# Shaping a minibinder against a Fur family regulator

The target is a Fur family transcriptional regulator from Blastopirellula, or possibly one domain of it. The binding site is a mostly helical surface with a hydrophobic center and charged edges, and the binder is a 79-residue miniprotein. All structures and binding effects described here come from computation, not from measurement.

Target sequence: MTQQNRRPIIERILLTPARLAQLMERSKVRVTEARMDVLACLVAASRPLTHHEIAALLPQYDASTIFRGLTEFAASNIVWRIETGETDRFFEIADFRFDGESAPRHPHFYCVKCGELRCLRDVSLEQSVSILLGISDIKPTDLLVKGLCLCCRHDAP

Starting binder: GRELSPEEIEREGREKLEERMEEVRRAKRSGKDEKAFEMAAIKLFPFYIYLQRQFAKAGIEPLSEEEYQEQARAVFGDN

Modelled complex:
Amino acid sequence: MTQQNRRPIIERILLTPARLAQLMERSKVRVTEARMDVLACLVAASRPLTHHEIAALLPQYDASTIFRGLTEFAASNIVWRIETGETDRFFEIADFRFDGESAPRHPHFYCVKCGELRCLRDVSLEQSVSILLGISDIKPTDLLVKGLCLCCRHDAP
Amino acid sequence: GRELSPEEIEREGREKLEERMEEVRRAKRSGKDEKAFEMAAIKLFPFYIYLQRQFAKAGIEPLSEEEYQEQARAVFGDN
Repeated sequence: MTQQNRRPIIERILLTPARLAQLMERSKVRVTEARMDVLACLVAASRPLTHHEIAALLPQYDASTIFRGLTEFAASNIVWRIETGETDRFFEIADFRFDGESAPRHPHFYCVKCGELRCLRDVSLEQSVSILLGISDIKPTDLLVKGLCLCCRHDAP
Repeated sequence: GRELSPEEIEREGREKLEERMEEVRRAKRSGKDEKAFEMAAIKLFPFYIYLQRQFAKAGIEPLSEEEYQEQARAVFGDN
């Protein structure tokens, strides 16, 4: 767990309103109060959040306003949307450094029994597809491994 | 509802920010509940962003970024 390539939380929460606005403006996303607040939640988070978790953190906005902001961020590559095929989508900040570099896209693991979503930050998405799986004629955008986590595997029939 | 004076907005805002900082301190001191610490941190930063906006709307001098950053470092750093 100590080998994640993510900035420590202290570095993320020292950002200012001006820096968050700059991120949106560089990505051509119009700055609104709701979008600022949604982005701040994702910046502060150590893991992907669901739409419902973000809505619970921001009760002053209705769920549709939050969802529209997340959709715009995903379309602008500020946020990665992780689809699991289940009821909720997960959202993870893609670019929190504000220097024109973003964290490399990474695979995720989803436990089909307990719903845990785990970031595989030390694994390259592109190398996983091309080198480990022998698939070289595509540009991968996501890799999701579904299965049972260790705890749920012991409870499997 | 109730309309707050600029002085009340500033006082209540600073009090709430301090409460959120204290929530982080408590979660950090416990050391046993990583989820509580994470949630306190996730609540603090968006509230700070919101508060800067509310002070600006009320014509109040915004919180000093340096002051906030010093407080945040004291709470989240190696102390």

The binder's second helix lies across target L20, A40 and A44, running from R47 at one edge to E33 and D37 at the other. Its third helix covers target I9, I10, I13 and L14. Each step makes one or more replacements in the working design, the best binder so far, and is compared with it.

## The acidic edge

Binder R53 forms salt bridges with target E33 and D37. Can R53K, which keeps the positive charge, do the same job? The variant underperforms badly in silico, and no reliable bound arrangement emerges. Lysine is shorter and lacks arginine's broad guanidinium group, so it probably struggles to engage both acids.

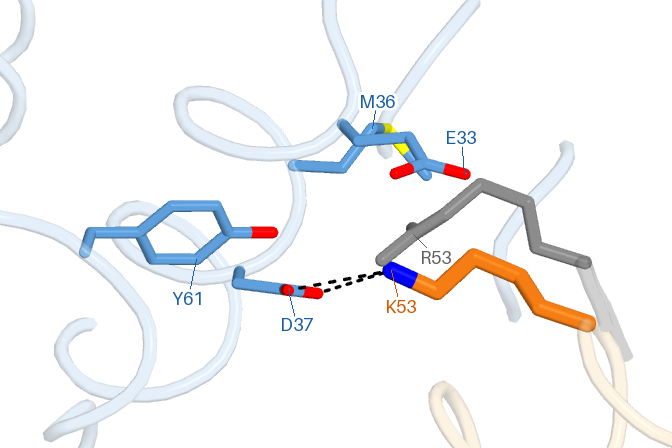
R53K near target E33 and D37, with the old side chain in gray, the new one in orange and target residues in blue. These views use one predicted model apiece and draw its polar contacts as dashes; the discussion ignores those that don't recur across predictions.

R53 also rests against target E33, so what happens with R53Y, which offers a ring and a hydroxyl? This is expected to be a much weaker binder, again without a dependable placement. A neutral ring cannot form salt bridges, which likely matters here.

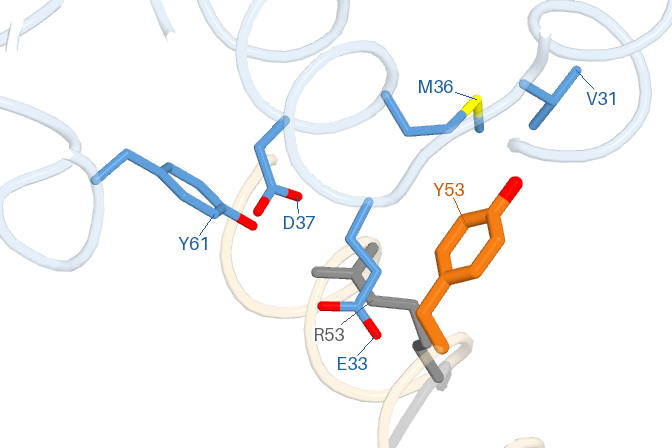
R53Y near target E33, M36 and D37.

What about P46L+R53A+Y68F? Besides R53's salt bridges, this involves binder P46, which touches target A40 and C41, and Y68, which hydrogen-bonds to the backbone of target I13. The combination underperforms by a wide margin in silico. L46 reaches target D37, C41 and L58, but A53 has no lasting partner and F68 merely leans on I13. The lost polar bonds are plausible causes, though their effects cannot be separated.

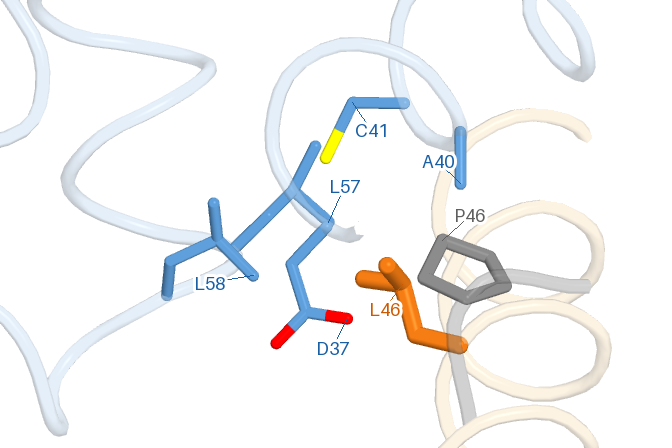
P46L among target D37, A40, C41 and L58.

## The hydrophobic center and its rim

Binder F45 nestles among target I13, L15, L20, A40, V43 and A44. Does the flexible side chain of F45M suit that pocket? The prediction is for weaker binding. Methionine retains only L15 and A40, suggesting that a slim chain fills the space less well than a ring.

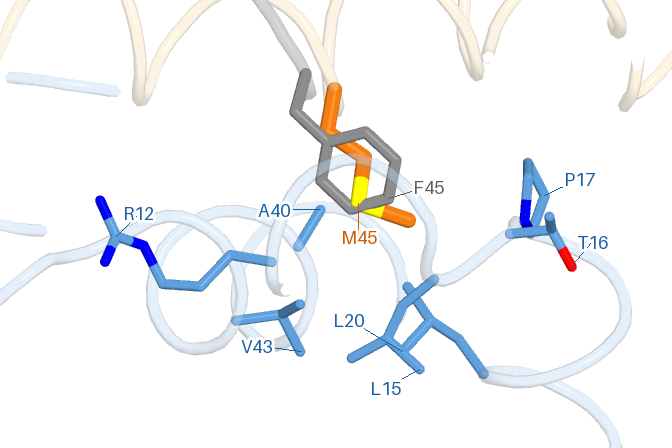
F45M near target L15, L20, A40 and V43.

Binder K35 has no consistent contact with the target. Does K35R make a difference? It outperforms the starting binder in silico and becomes the working design. The arginine sits near target R47, where like charges would ordinarily repel, so the contacts do not explain the gain.

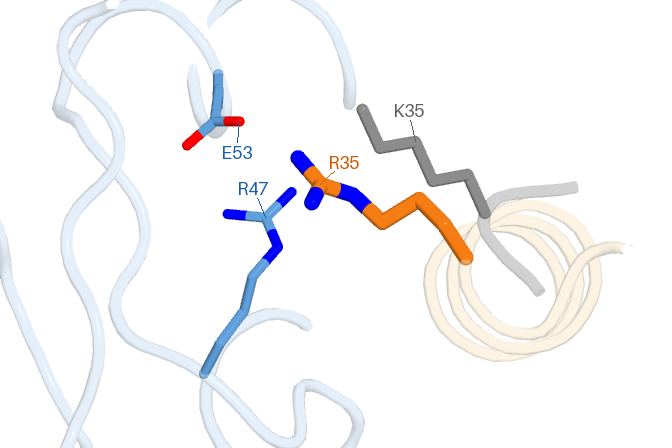
K35R near target R47 and E53.

How does F45Y+P46L+I49V fare? Binder F45 occupies the central pocket, P46 meets target A40 and C41, and I49 touches target P17, L20 and A40. The result is expected to be a stronger binder, and all three replacements carry forward.

Y45 keeps the ring's contacts and adds a hydrogen bond to the backbone of target L15. L46 extends to target D37, L57 and L58, while the smaller V49 holds only P17. Binder M39 and K43 now meet target L57, and binder Y48 meets P17. The added bond and wider packing may both help, but no replacement can take sole credit.

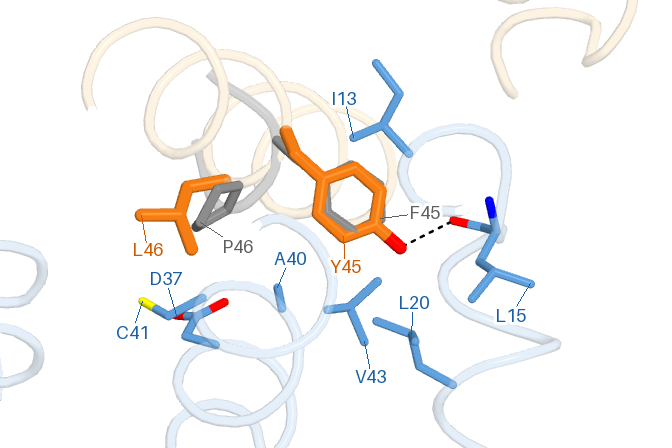
F45Y and P46L among target I13, L15, L20, D37, A40 and C41.

## Across the second and third helices

Can neutral polar side chains serve in R53Q+E65N+Y68S? Binder R53 pairs with the two acids, E65 grazes target L14 and T16, and Y68 bonds to the I13 backbone while resting on L14. In silico this variant falls far behind, with no convincing bound position. Losing R53 may be enough, given the earlier single replacements, and serine is probably too short to stand in for Y68.

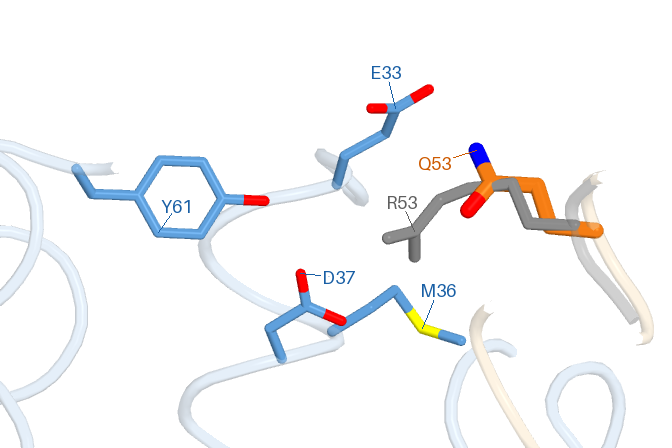
R53Q near target E33 and D37, with the variant overlaid on the earlier design's pose.

Binder V49 touches target P17, and Q69 touches target L14. What do two aromatic rings do in V49Y+Q69Y? Predicted binding is much weaker. Both contacts survive and Y49 adds target M36, but binder Y45 loses L20, L46 loses L58, and Y48 loses P17. Extra bulk may be lifting the neighboring side chains off the target.

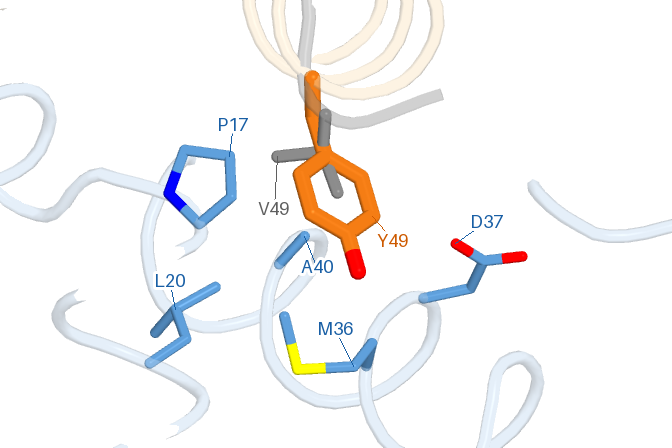
V49Y near target P17, L20 and M36.

Binder E38 hydrogen-bonds to target S46 and forms a salt bridge with R47, Y45 fills the pocket, and F76 covers target I9 and I13. Where does E38Y+Y45V+F76Y lead? It underperforms heavily in silico. Y38 now touches target I9, V45 only A44, and Y76 only I10. A largely vacated pocket and a lost charge pair could each contribute.

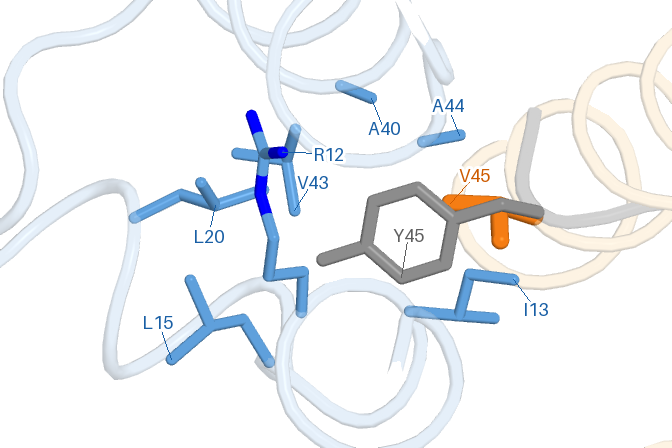
Y45V near target I13, L15, L20, A40 and A44.

Binder K43 lies against target L57. Is K43R, another long basic residue, interchangeable with it? The variant is expected to bind far more weakly. Arginine still meets L57, but the binder shifts: Y45 parts from target L15 and L20, and Y48 from P17. The larger tip may be accommodated at the expense of the central packing.

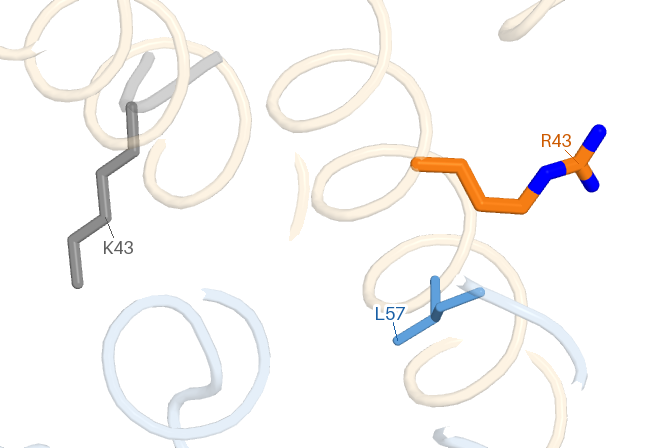
K43R beside target L57, with the old binder overlaid on the new pose.

Binder E38 faces target S46 and R47. What follows from reversing its charge with E38R? The design underperforms sharply in silico, and its placement becomes uncertain. The likely reason is that a salt bridge gives way to repulsion between two arginines.

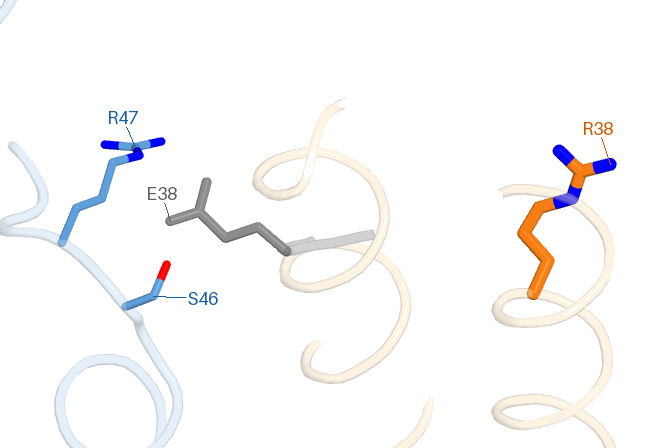
E38R near target S46 and R47, with the variant overlaid on the earlier design's pose.

## Around and within the contact face

Neither M21, in the binder's first helix, nor F47, in its second, keeps a contact with the target. Does M21F+F47E matter? The pair outperforms the working design in silico, and both replacements are kept. Neither new residue has a regular target contact either. An effect on the binder's own fold is possible, but the interface offers no explanation.

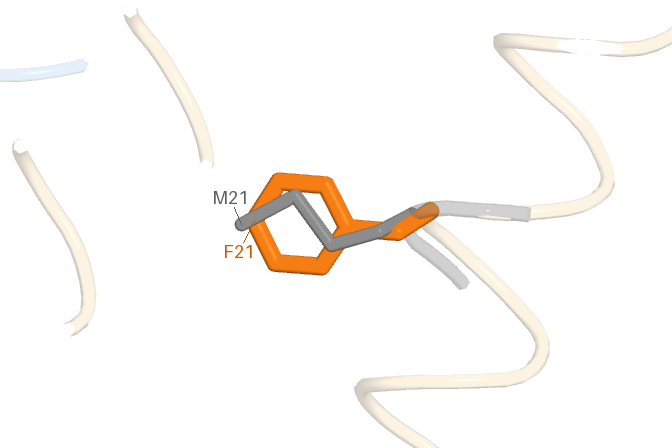
M21F, with no target residue near enough to be drawn.

Binder Y45 fills the pocket and bonds to the backbone of target L15, whereas A56 and E67 have no stable target partners. How does Y45F+A56E+E67H compare? It is expected to be a weaker binder. F45 keeps most of the packing but loses the hydrogen bond and target V43, and the other two positions remain unengaged. This points to a useful hydroxyl, without isolating it.

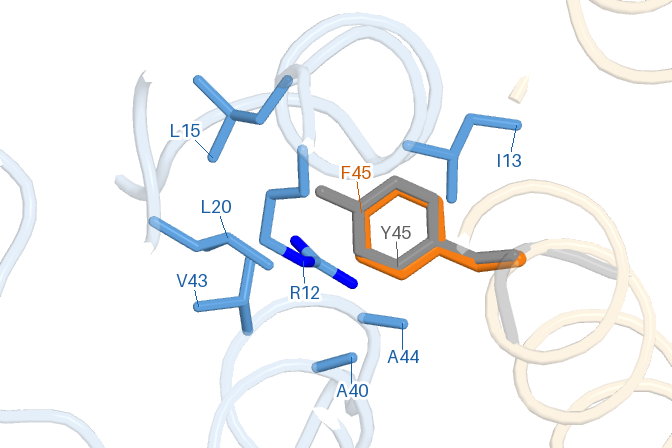
Y45F among target I13, L15, L20, A40 and V43.

What if that pocket tyrosine changes together with binder R73, which touches target I10, in Y45T+R73L? This pair underperforms in silico. T45 reaches only target L15 and A44, L73 meets I13, and binder Y68 loses its backbone hydrogen bond. Threonine has a hydroxyl too, but apparently lacks the reach and surface of tyrosine.

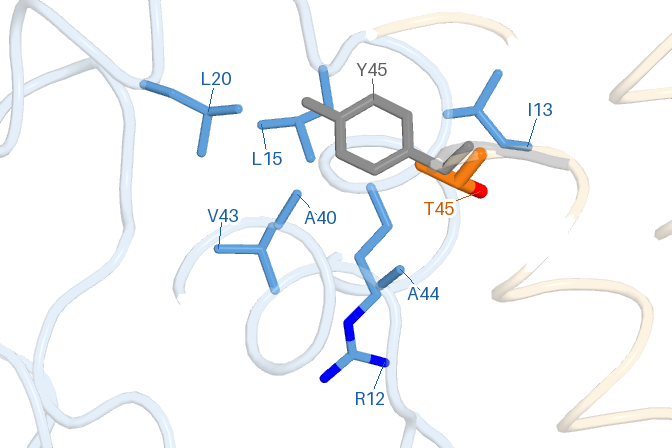
Y45T near target L15, L20, A40 and A44.

Binder Q69 rests on target L14, and A72 just brushes target I10, I13 and L14. How does this nonpolar patch respond to Q69I+A72M? Predicted binding weakens. I69 keeps L14 and M72 settles against I13, so the contacts give no clear cause. A hydrophobic match evidently does not guarantee a gain.

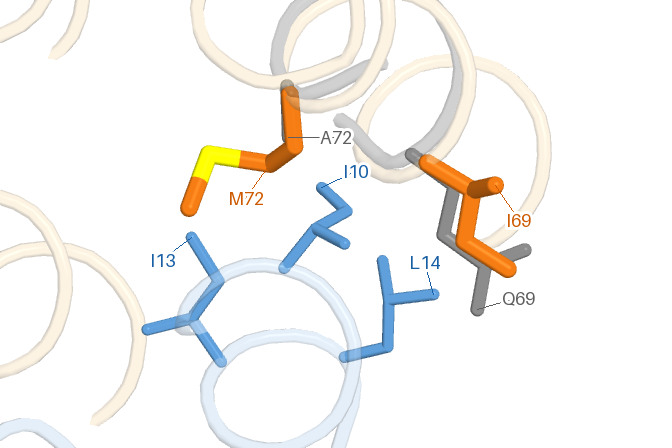
Q69I and A72M near target I10, I13 and L14.

Binder L46 touches target D37, A40, C41 and L58, while A72 only skims the surface. What do the longer side chains of L46M+A72R bring? The variant is expected to be a far weaker binder. M46 trades target D37 for L57 and R72 meets I13, but binder Y45 loses L15 and L20. Either replacement might disturb the pocket's fit, and R72 also puts a charge beside nonpolar residues.

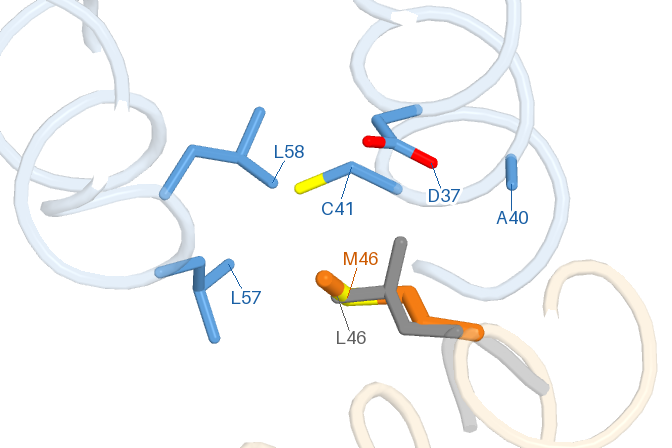
L46M among target D37, A40, C41, L57 and L58.

## The edges and the P17 surface

Binder R35 lies against the similarly charged target R47. What does removing its charge with R35Y do? The two designs perform about equally in silico, so R35 stays. Y35 only grazes target R47 and E53, and binder Y45 loses its packing against L15. A positive charge seems dispensable at this position.

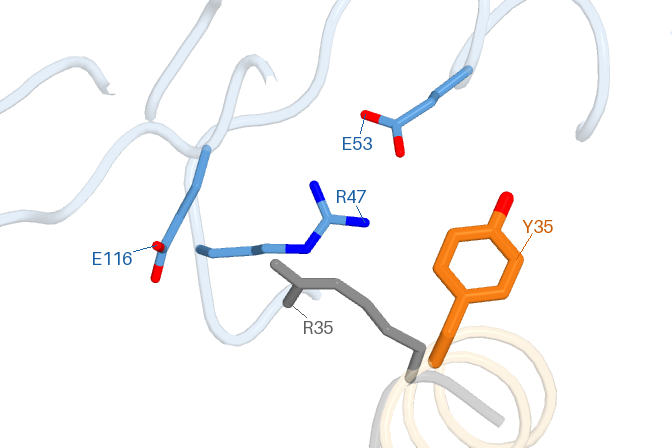
R35Y near target R47, E53 and E116.

Binder V49 touches only target P17. How does one more carbon, in V49L, affect the fit? The variant underperforms in silico. Leucine adds target L20, but binder Y45 loses V43 and A44. As with tyrosine at position 49, a larger side chain may gain a contact at the pocket residue's expense.

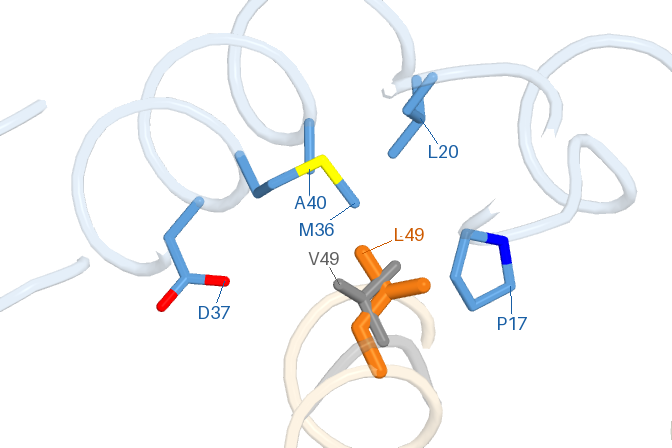
V49L near target P17, L20 and A40.

What happens with R35L+R53S, when binder R35 sits by target R47 and R53 bridges target E33 and D37? Expected binding drops steeply. L35 and S53 make only glancing contact with R47 and E33, respectively. Since position 35 tolerates tyrosine, the missing salt bridges are the likelier cause.

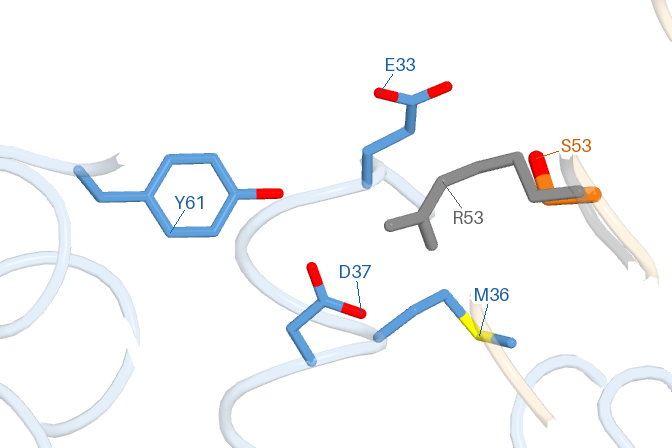
R53S near target E33, M36 and D37.

## What the target wants

The best design carries M21F+K35R+F45Y+P46L+F47E+I49V. It far outperforms the starting binder in silico, and its interface is predicted with confidence.

Final binder: GRELSPEEIEREGREKLEERFEEVRRAKRSGKDERAFEMAAIKLYLEYVYLQRQFAKAGIEPLSEEEYQEQARAVFGDN

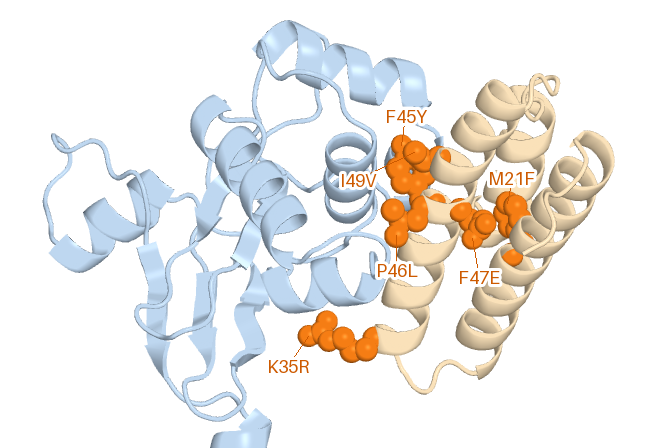
The final complex, with the target in pale blue, the binder in pale orange and the changed side chains as orange spheres.

The predictions favor a hydrophobic center held between two charged anchors. At binder position 45 they favor an aromatic ring, preferably tyrosine, which fills the pocket and bonds to the target's L15 backbone. Leucine at 46 and a compact valine at 49 accompany it, although their individual benefits are unresolved. At the edges, they favor arginine at 53 for target E33 and D37, and glutamate at 38 for target S46 and R47.

Binder I42 and K43 cover target L57, while Y68, Q69 and F76 hold the third helix against the target's I9 to L14 stretch. Position 35 accepts arginine or tyrosine, and the F21 and E47 pair helps without any lasting target contact.

The predictions argue against replacing R53, even with lysine, reversing the charge at 38, or shrinking the ring at 45. They also discourage extra bulk at 43, 49 and perhaps 72, since variants enlarged at these positions often lose packing in the central pocket.